The target was methoxy mycolic acid synthase 1.

Target sequence: MTLEQAQIAKVDLALDSLDLAPGMTLLDIGCGWGSTLKRAIQRYDVHVIGLALNLNQHAYTQQLLDRLDTDRCRRVLLCGWEQFDEPVDRIVSIEAFEAFGKQRYAAFFEMAYTSLPRKGRMVLETIFTQSKRSYD

Starting binder sequence: HEKYIDLLKLLKAIDKKLEEEPGKDWLVVIIIEKGDVEDENEDVDDFVDATISDIESAEDISAKPIEQKSDNYKVIIIFVPLNN

Predicted structure:
């Protein structure tokens, strides 16, 4: 398996675990350069909201999504999950677990609980290596 | 208002997997479903089985429900070995 194939499989595993259906709204916390959002739109026909960490990611990802052939909403916000307060159907966050910090986890899960409907899903996906055990 | 996931149980499960198979790296997928009071009869094992049936890529996949303080969440942690 090539590095590119591993990255696509990682994104697809997270999205397949969310039980997505057309017309749902997906929130991607820490959307980076938009690969997860693009994949979600093209494979699952969903509305997307991406939370970008910086201006460059925001600008690039919004432009990427605007060029896609879809009528679904495509919003990229330059904000953290701490400022997000809109209802969504599904939440995904890839490589975000170690960045939250232990003191903010309670607030994070409260944001997710408030934003999701009953039976809504969130998927957190990350790579754990021997070096990542230092986050304990 | 038991809205929190027991993060210590998640971290301990991850640490245990790393200790059991040293030298391996893992893709860790945490699947969290918000509870539904009207479906309190839903079997966690059925949720785990349905989730695993959609995963074809790894021979060492394990899925483990994570005990919560309340029934407001169902939580599964999935370990997928990386080939590097």
């Amino acid at each position: 398996m090539t590095l590119e194939q591993a990255q696509i499989a990682k994104v697809d595993l997270a999205l397949d675990s969310l039980d997505l259906a057309p017309g749902m709204t997906l929130l991607d916390i820490g959307c980076g350069w938009g690969s997860t959002l693009k994949r979600a739109i093209q494979r699952y026909d969903v509305h997307v909201i991406g939370l970008a960490l910086n201006l460059n990611q925001h600008a690039y990802t919004q432009q990427l999504l605007d060029r896609l052939d879809t009528d679904r909403c495509r919003r990229v916000l330059l904000c953290g999950w701490e400022q997000f307060d809109e209802p969504v159907d599904r939440i995904v966050s890839i490589e975000a677990f170690e960045a939250f910090g232990k003191q903010r986890y309670a607030a994070f899960f409260e944001m997710a609980y408030t934003s999701l409907p009953r039976k809504g899903r969130m998927v957190l996906e990350t790579i754990f290596t021997q070096s990542k055990r230092s986050y304990d | 208002h038991e809205k929190y996931i027991d993060l210590l149980k998640l971290l301990k499960a991850i640490d245990k997997k790393l200790e059991e198979e040293p030298g391996k790296d893992w893709l860790v997928v945490i699947i969290i479903e918000k509870g539904d009071v009207e479906d309190e009869n839903e079997d966690v094992d059925d949720f785990v089985d349905a989730t695993i049936s959609d995963i074809e890529s790894a021979e060492d996949i394990s899925a483990k429900p994570i005990e919560q303080k309340s029934d407001n969440y169902k939580v599964i942690i999935i370990f997928v070995p990386l080939n590097n």

All structures and binding effects were predicted from modelled interfaces rather than measured.

The first candidate changed the binder's Y to H at position 4 and I to H at position 55. Predicted affinity held level, and the starting design remained the parent sequence. Y4 had rested against target A106, and I55 against target L13. H4 only grazed the target and H55 had no lasting partner, suggesting that neither original contact was essential.

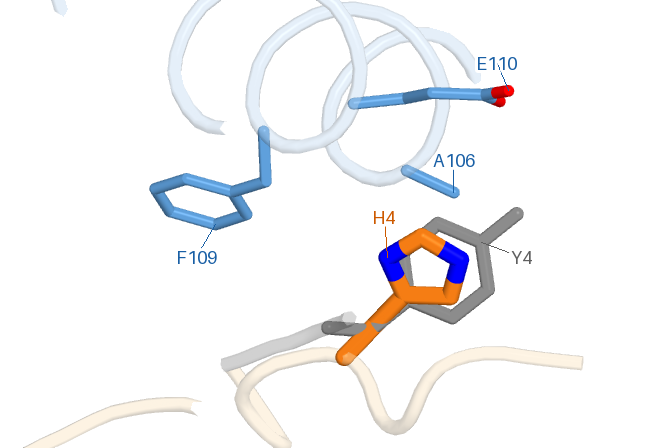
Y to H at binder position 4, with the old side chain gray, the new one orange and target A106, F109 and E110 blue. Each close-up shows one of several predicted models, with close polar atoms joined by dashes; the discussion ignores those that don't recur across predictions.

With I to W at position 31, K to V at position 34 and F to Y at position 47, computed binding went down. In the binder's first strand, K34 had hydrogen-bonded to the backbone of target Y113 and L116, which a valine side chain cannot do. W31 gained a hydrogen bond to the backbone of target S17 but left V123, and position 47 lost target R121. Any of these changes could have contributed.

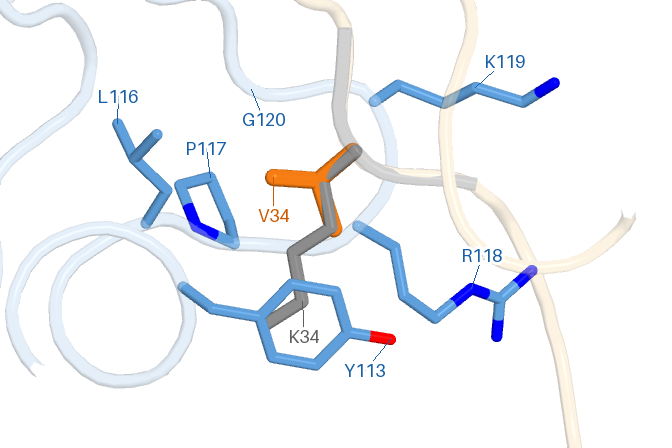
K to V at binder position 34, beside target Y113 and L116 to G120.

Changing L to N at position 18 and I to V at position 30 left predicted affinity about the same. Position 18, in the binder's first helix, exchanged target R133 for F128. The shorter V30 lost packing against target F97 and L124 but kept its backbone hydrogen bond to L124, which may explain the tolerance.

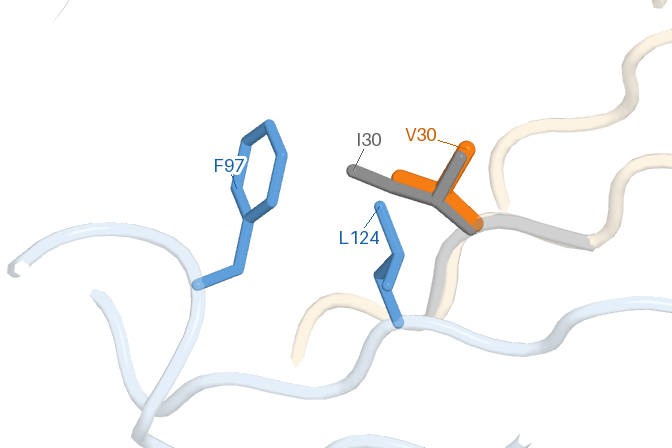
I to V at binder position 30, with target F97 and L124.

The next candidate combined L to D at position 8 with A to S at position 50. Predicted affinity rose, and it became the parent sequence. Neither residue at position 8 touched the target consistently, while S50, in the second helix, brushed target R121. The backbone of binder E56 and S57 gained hydrogen bonds to target D16, so the benefit may have come indirectly, through repositioning.

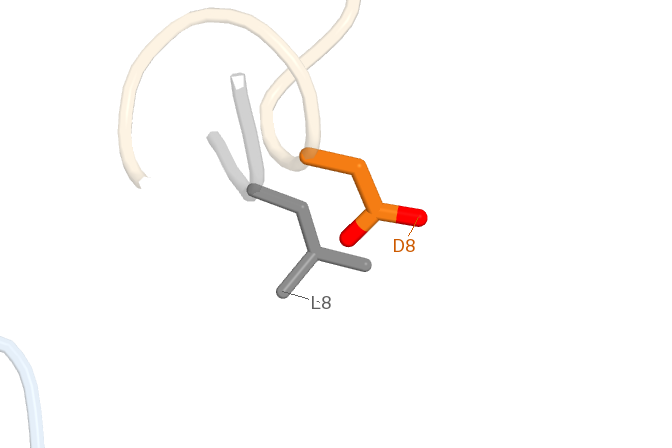
L to D at binder position 8, with no target residue near enough to draw.

After F to Y at position 47 and L to V at position 82, computed binding went up, and both edits were carried forward. Each loosened its own contact, Y47 with target R121 and the loop residue V82 with target I127. Meanwhile, binder I31 shifted from target V123 to R121, and binder I55 from target L13 to S17. These contacts did not readily explain the gain.

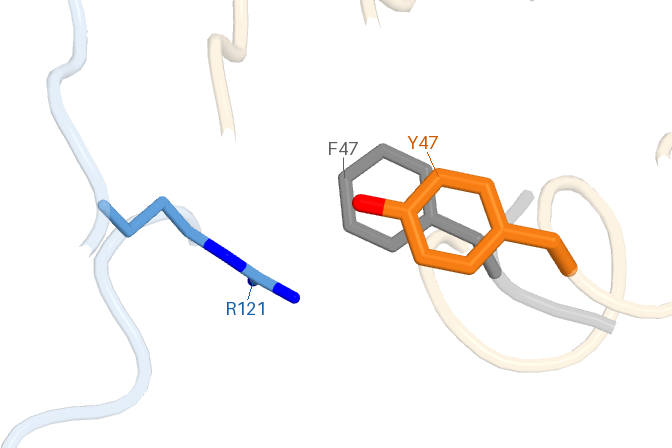
F to Y at binder position 47, next to target R121.

Two neighbouring edits, L to E at position 18 and E to Y at position 19, made predicted affinity fall. E18 stayed against target F128 but lost the backbone hydrogen bond to Q130, and position 19 remained without a regular partner. A charge beside the aromatic ring may have been unfavourable, although neither edit was tested alone.

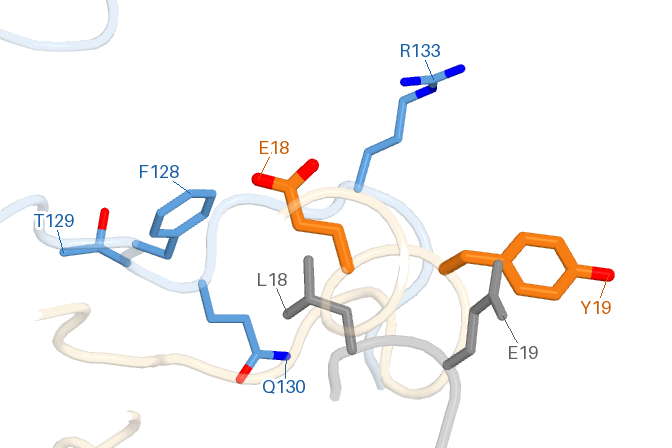
L to E at binder position 18 and E to Y at position 19, with target F128, T129, Q130 and R133.

Another candidate carried W to F at position 26, I to L at position 78 and V to L at position 82. Its computed binding went down. F26 preserved the backbone pairing with target F128, L78 in the third strand lightly met target L13 and S17, and L82 restored packing against target I127. Elsewhere, binder Y4 lost target F109 and E110, and binder L27 lost target L13, possibly outweighing the additions.

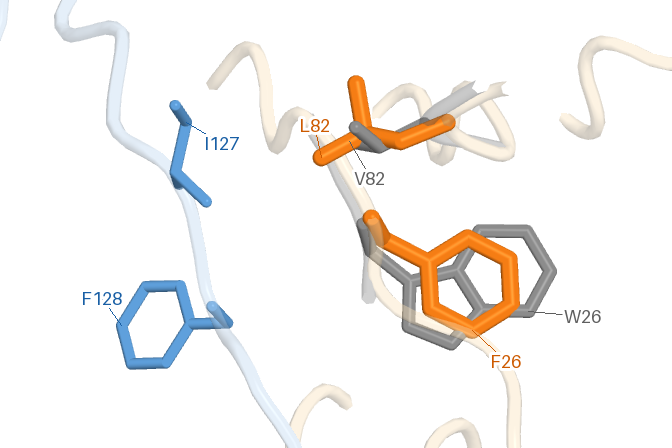
W to F at binder position 26 and V to L at position 82, with target I127 and F128.

When K to F at position 34 was paired with Y to D at position 47, predicted affinity fell sharply. F34 reached target A112 and M122 but gave up lysine's hydrogen bonds to the backbone of Y113 and L116. D47 formed no salt bridge with target R121, despite their opposite charges. Hydrophobic packing appeared a poor substitute for lysine's polar contacts, though the aspartate may have shared responsibility.

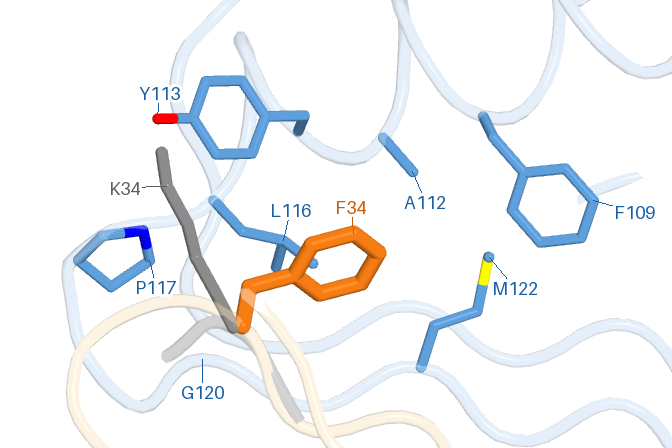
K to F at binder position 34, among target A112, Y113, L116 and M122.

The edits D to E at position 8 and I to L at position 31 sent computed binding down. Position 8 still lacked a stable contact, while L31 kept target S17 but lost R121. Isoleucine's β-branched side chain generally suits strands better than leucine, which may have mattered here.

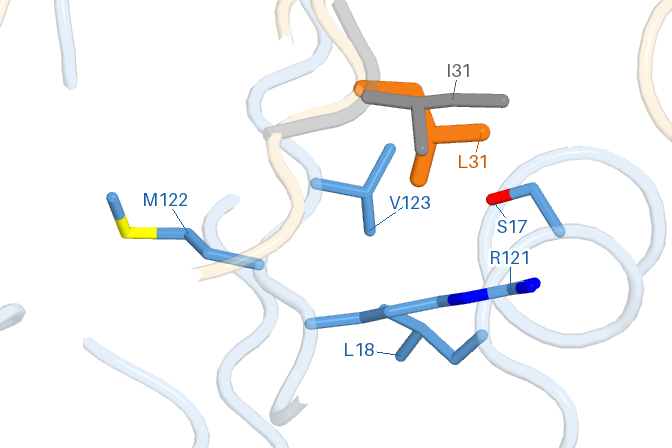
I to L at binder position 31, near target S17, R121 and V123.

With D to H at position 15 and G to T at position 23, predicted affinity fell. D15, in the first helix, had formed a salt bridge with target R133, whereas histidine only skimmed S134, Y135 and D136. Position 23 lost its faint contact with target Q130. Either the histidine or the removal of a flexible loop glycine could have been costly.

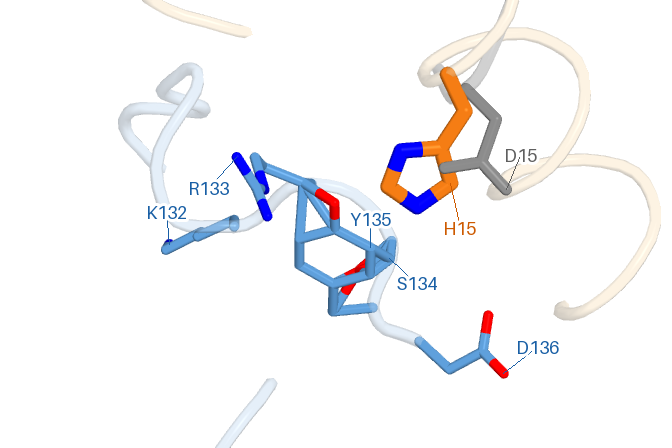
D to H at binder position 15, alongside target K132 to D136.

The following candidate introduced W to Y at position 26, T to S at position 51 and E to D at position 56, and computed binding went down. Y26 retained the backbone bond to target F128. In the second helix, the shortened S51 and D56 lost marginal contacts with target R121 and D16, respectively. Binder D36 also lost its salt bridge to target R118, leaving no single evident cause.

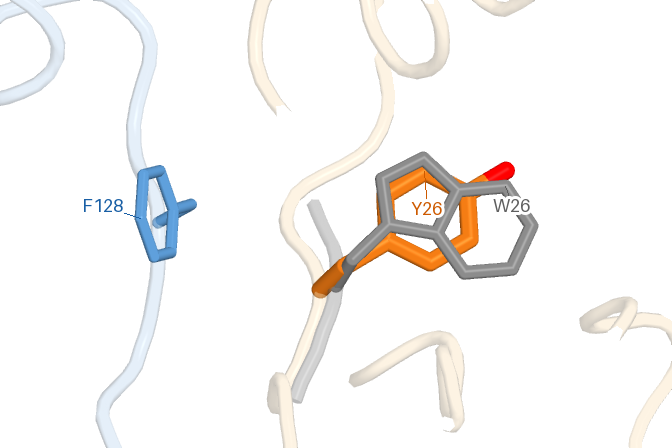
W to Y at binder position 26, with target F128.

Two loop edits, K to F at position 3 and D to Y at position 25, lowered predicted affinity. F3 settled against target F109 and Y113, and Y25 added target I127 to the existing T129 contact. However, binder Y4 lost target F109 and E110, so the new ring at position 3 may have displaced its neighbour.

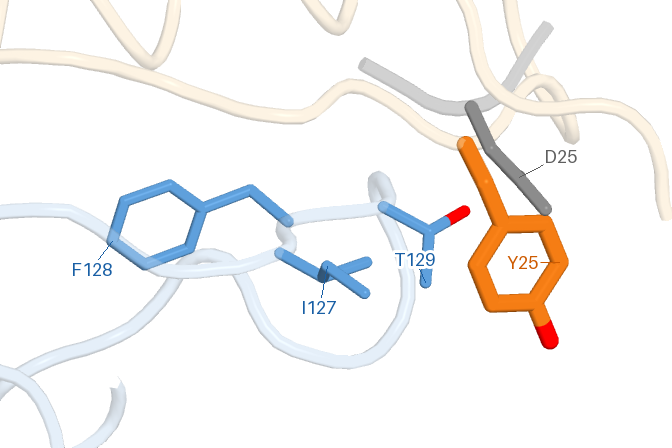
D to Y at binder position 25, beside target I127, F128 and T129.

For E to Y at position 33 together with K to M at position 34, computed binding dropped. Y33 lay against target R121 but could not reproduce glutamate's salt bridge. M34 kept the backbone pairing with target K119 and G120 while losing the hydrogen bonds to Y113 and L116. Valine and phenylalanine had lost the same bonds, pointing to a role for lysine's amino group, although each replacement came with other edits.

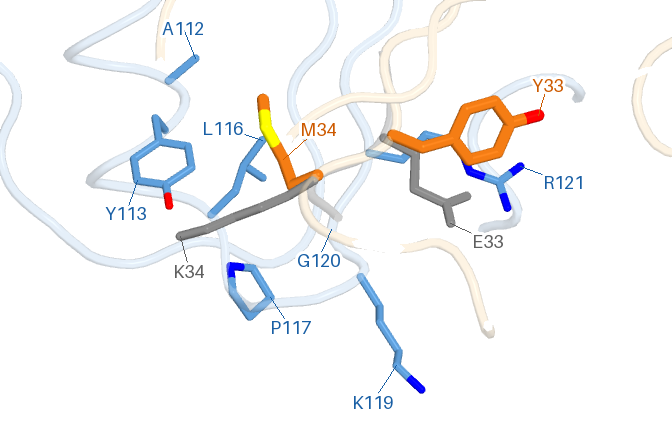
E to Y at binder position 33 and K to M at position 34, with target Y113, L116, K119 and R121.

A candidate bearing L to Y at position 18 and V to Q at position 37 showed essentially unchanged predicted affinity and was not retained. Y18 maintained packing against target F128 and hydrogen-bonded to the backbone of F128 and T129, while Q37, in a loop, lost a glancing contact with target R118. The new bonds brought no evident net benefit.

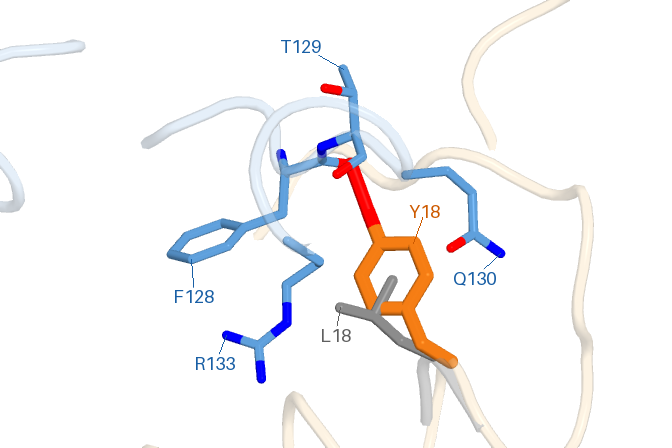
L to Y at binder position 18, with target F128, T129, Q130 and R133.

Next came W to F at position 26, Y to F at position 47 and I to L at position 78. Predicted affinity rose sharply, and this candidate became the parent sequence. F26 kept its backbone bond to target F128, F47 lost the light contact with target R121, and L78 grazed target L13 and S17. The main gains lay elsewhere, as binder Y4 reached target Y113 and binder L7 reached target F108 and L124, perhaps improving hydrophobic burial. The same edits at positions 26 and 78 had accompanied a fall alongside Y47 and L82, so the combination appeared to matter.

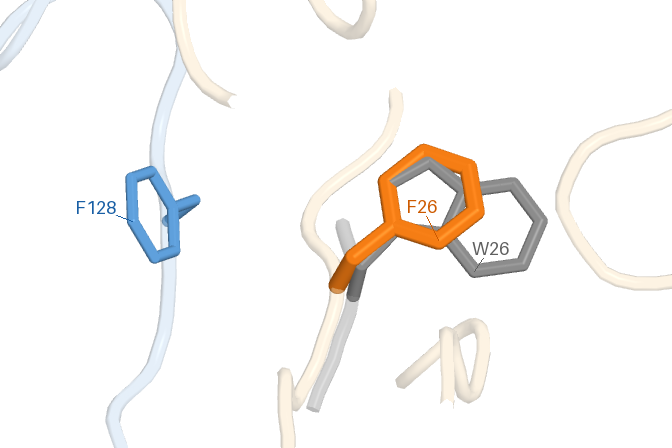
W to F at binder position 26, next to target F128.

Changing I to L at position 5 and E to Q at position 33 sent computed binding steeply down. L5, in the N-terminal loop, still met target F109, but binder Y4 and L7 lost their newly acquired contacts. Q33 replaced the salt bridge to target R121 with a hydrogen bond. Both the missing charge and the disturbed packing were plausible causes.

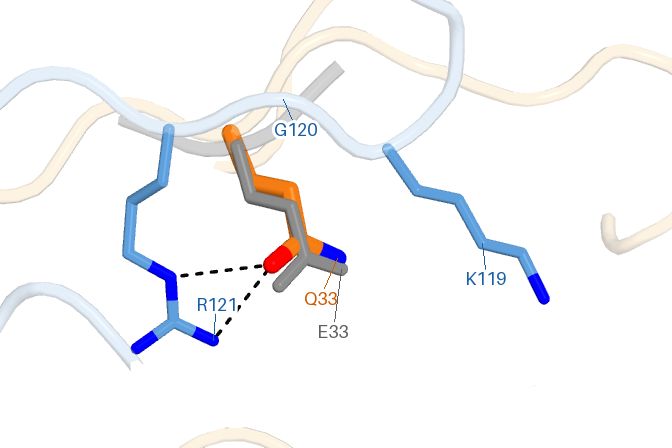
E to Q at binder position 33, with target K119, G120 and R121.

With D to S at position 15 and E to D at position 21, predicted affinity stayed level, and the parent sequence was kept. D15 had no salt bridge in this parent, and serine preserved its contact with target F128 while adding R133. D21, in a loop, lost only a weak contact with target Q130.

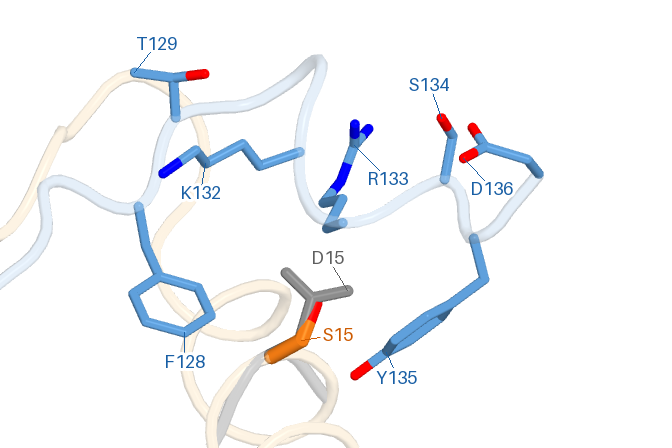
D to S at binder position 15, near target F128 and R133.

The best design overall carried L to D at position 8, W to F at position 26, A to S at position 50, I to L at position 78 and L to V at position 82, with position 47 back at its original phenylalanine. Its predicted affinity was far above that of the starting design, and its interface was modelled with confidence.

Final binder sequence: HEKYIDLDKLLKAIDKKLEEEPGKDFLVVIIIEKGDVEDENEDVDDFVDSTISDIESAEDISAKPIEQKSDNYKVIILFVPVNN

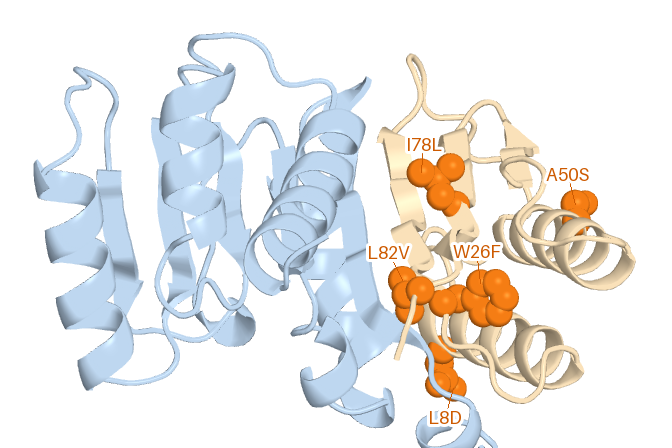
The final complex, with the target pale blue, the binder pale orange and side chains that differ from the start as orange spheres.

The predictions favoured a binder strand, at positions 26 to 34, paired through its backbone with the target strand from K119 to F128. Along it, the preferred side chains were isoleucine at 31, an acid at 33 opposite target R121, and lysine at 34 to donate hydrogen bonds to the backbone of target Y113 and L116. They also favoured hydrophobic or aromatic residues at binder positions 4, 5, 7, 11 and 14, covering target F97, Y105, F108, F109, Y113 and F128. Binder F26 and L78 did best in the company of F47 and V82, while position 15 tolerated serine and position 18 asparagine or tyrosine.

The predictions argued against removing the charge at 33, putting a hydrophobic residue at 34, using leucine or tryptophan at 31, placing an acid at 18 or 47, or adding rings at 3 and 25. Because every candidate combined edits, these preferences remained inferences about combinations rather than isolated effects.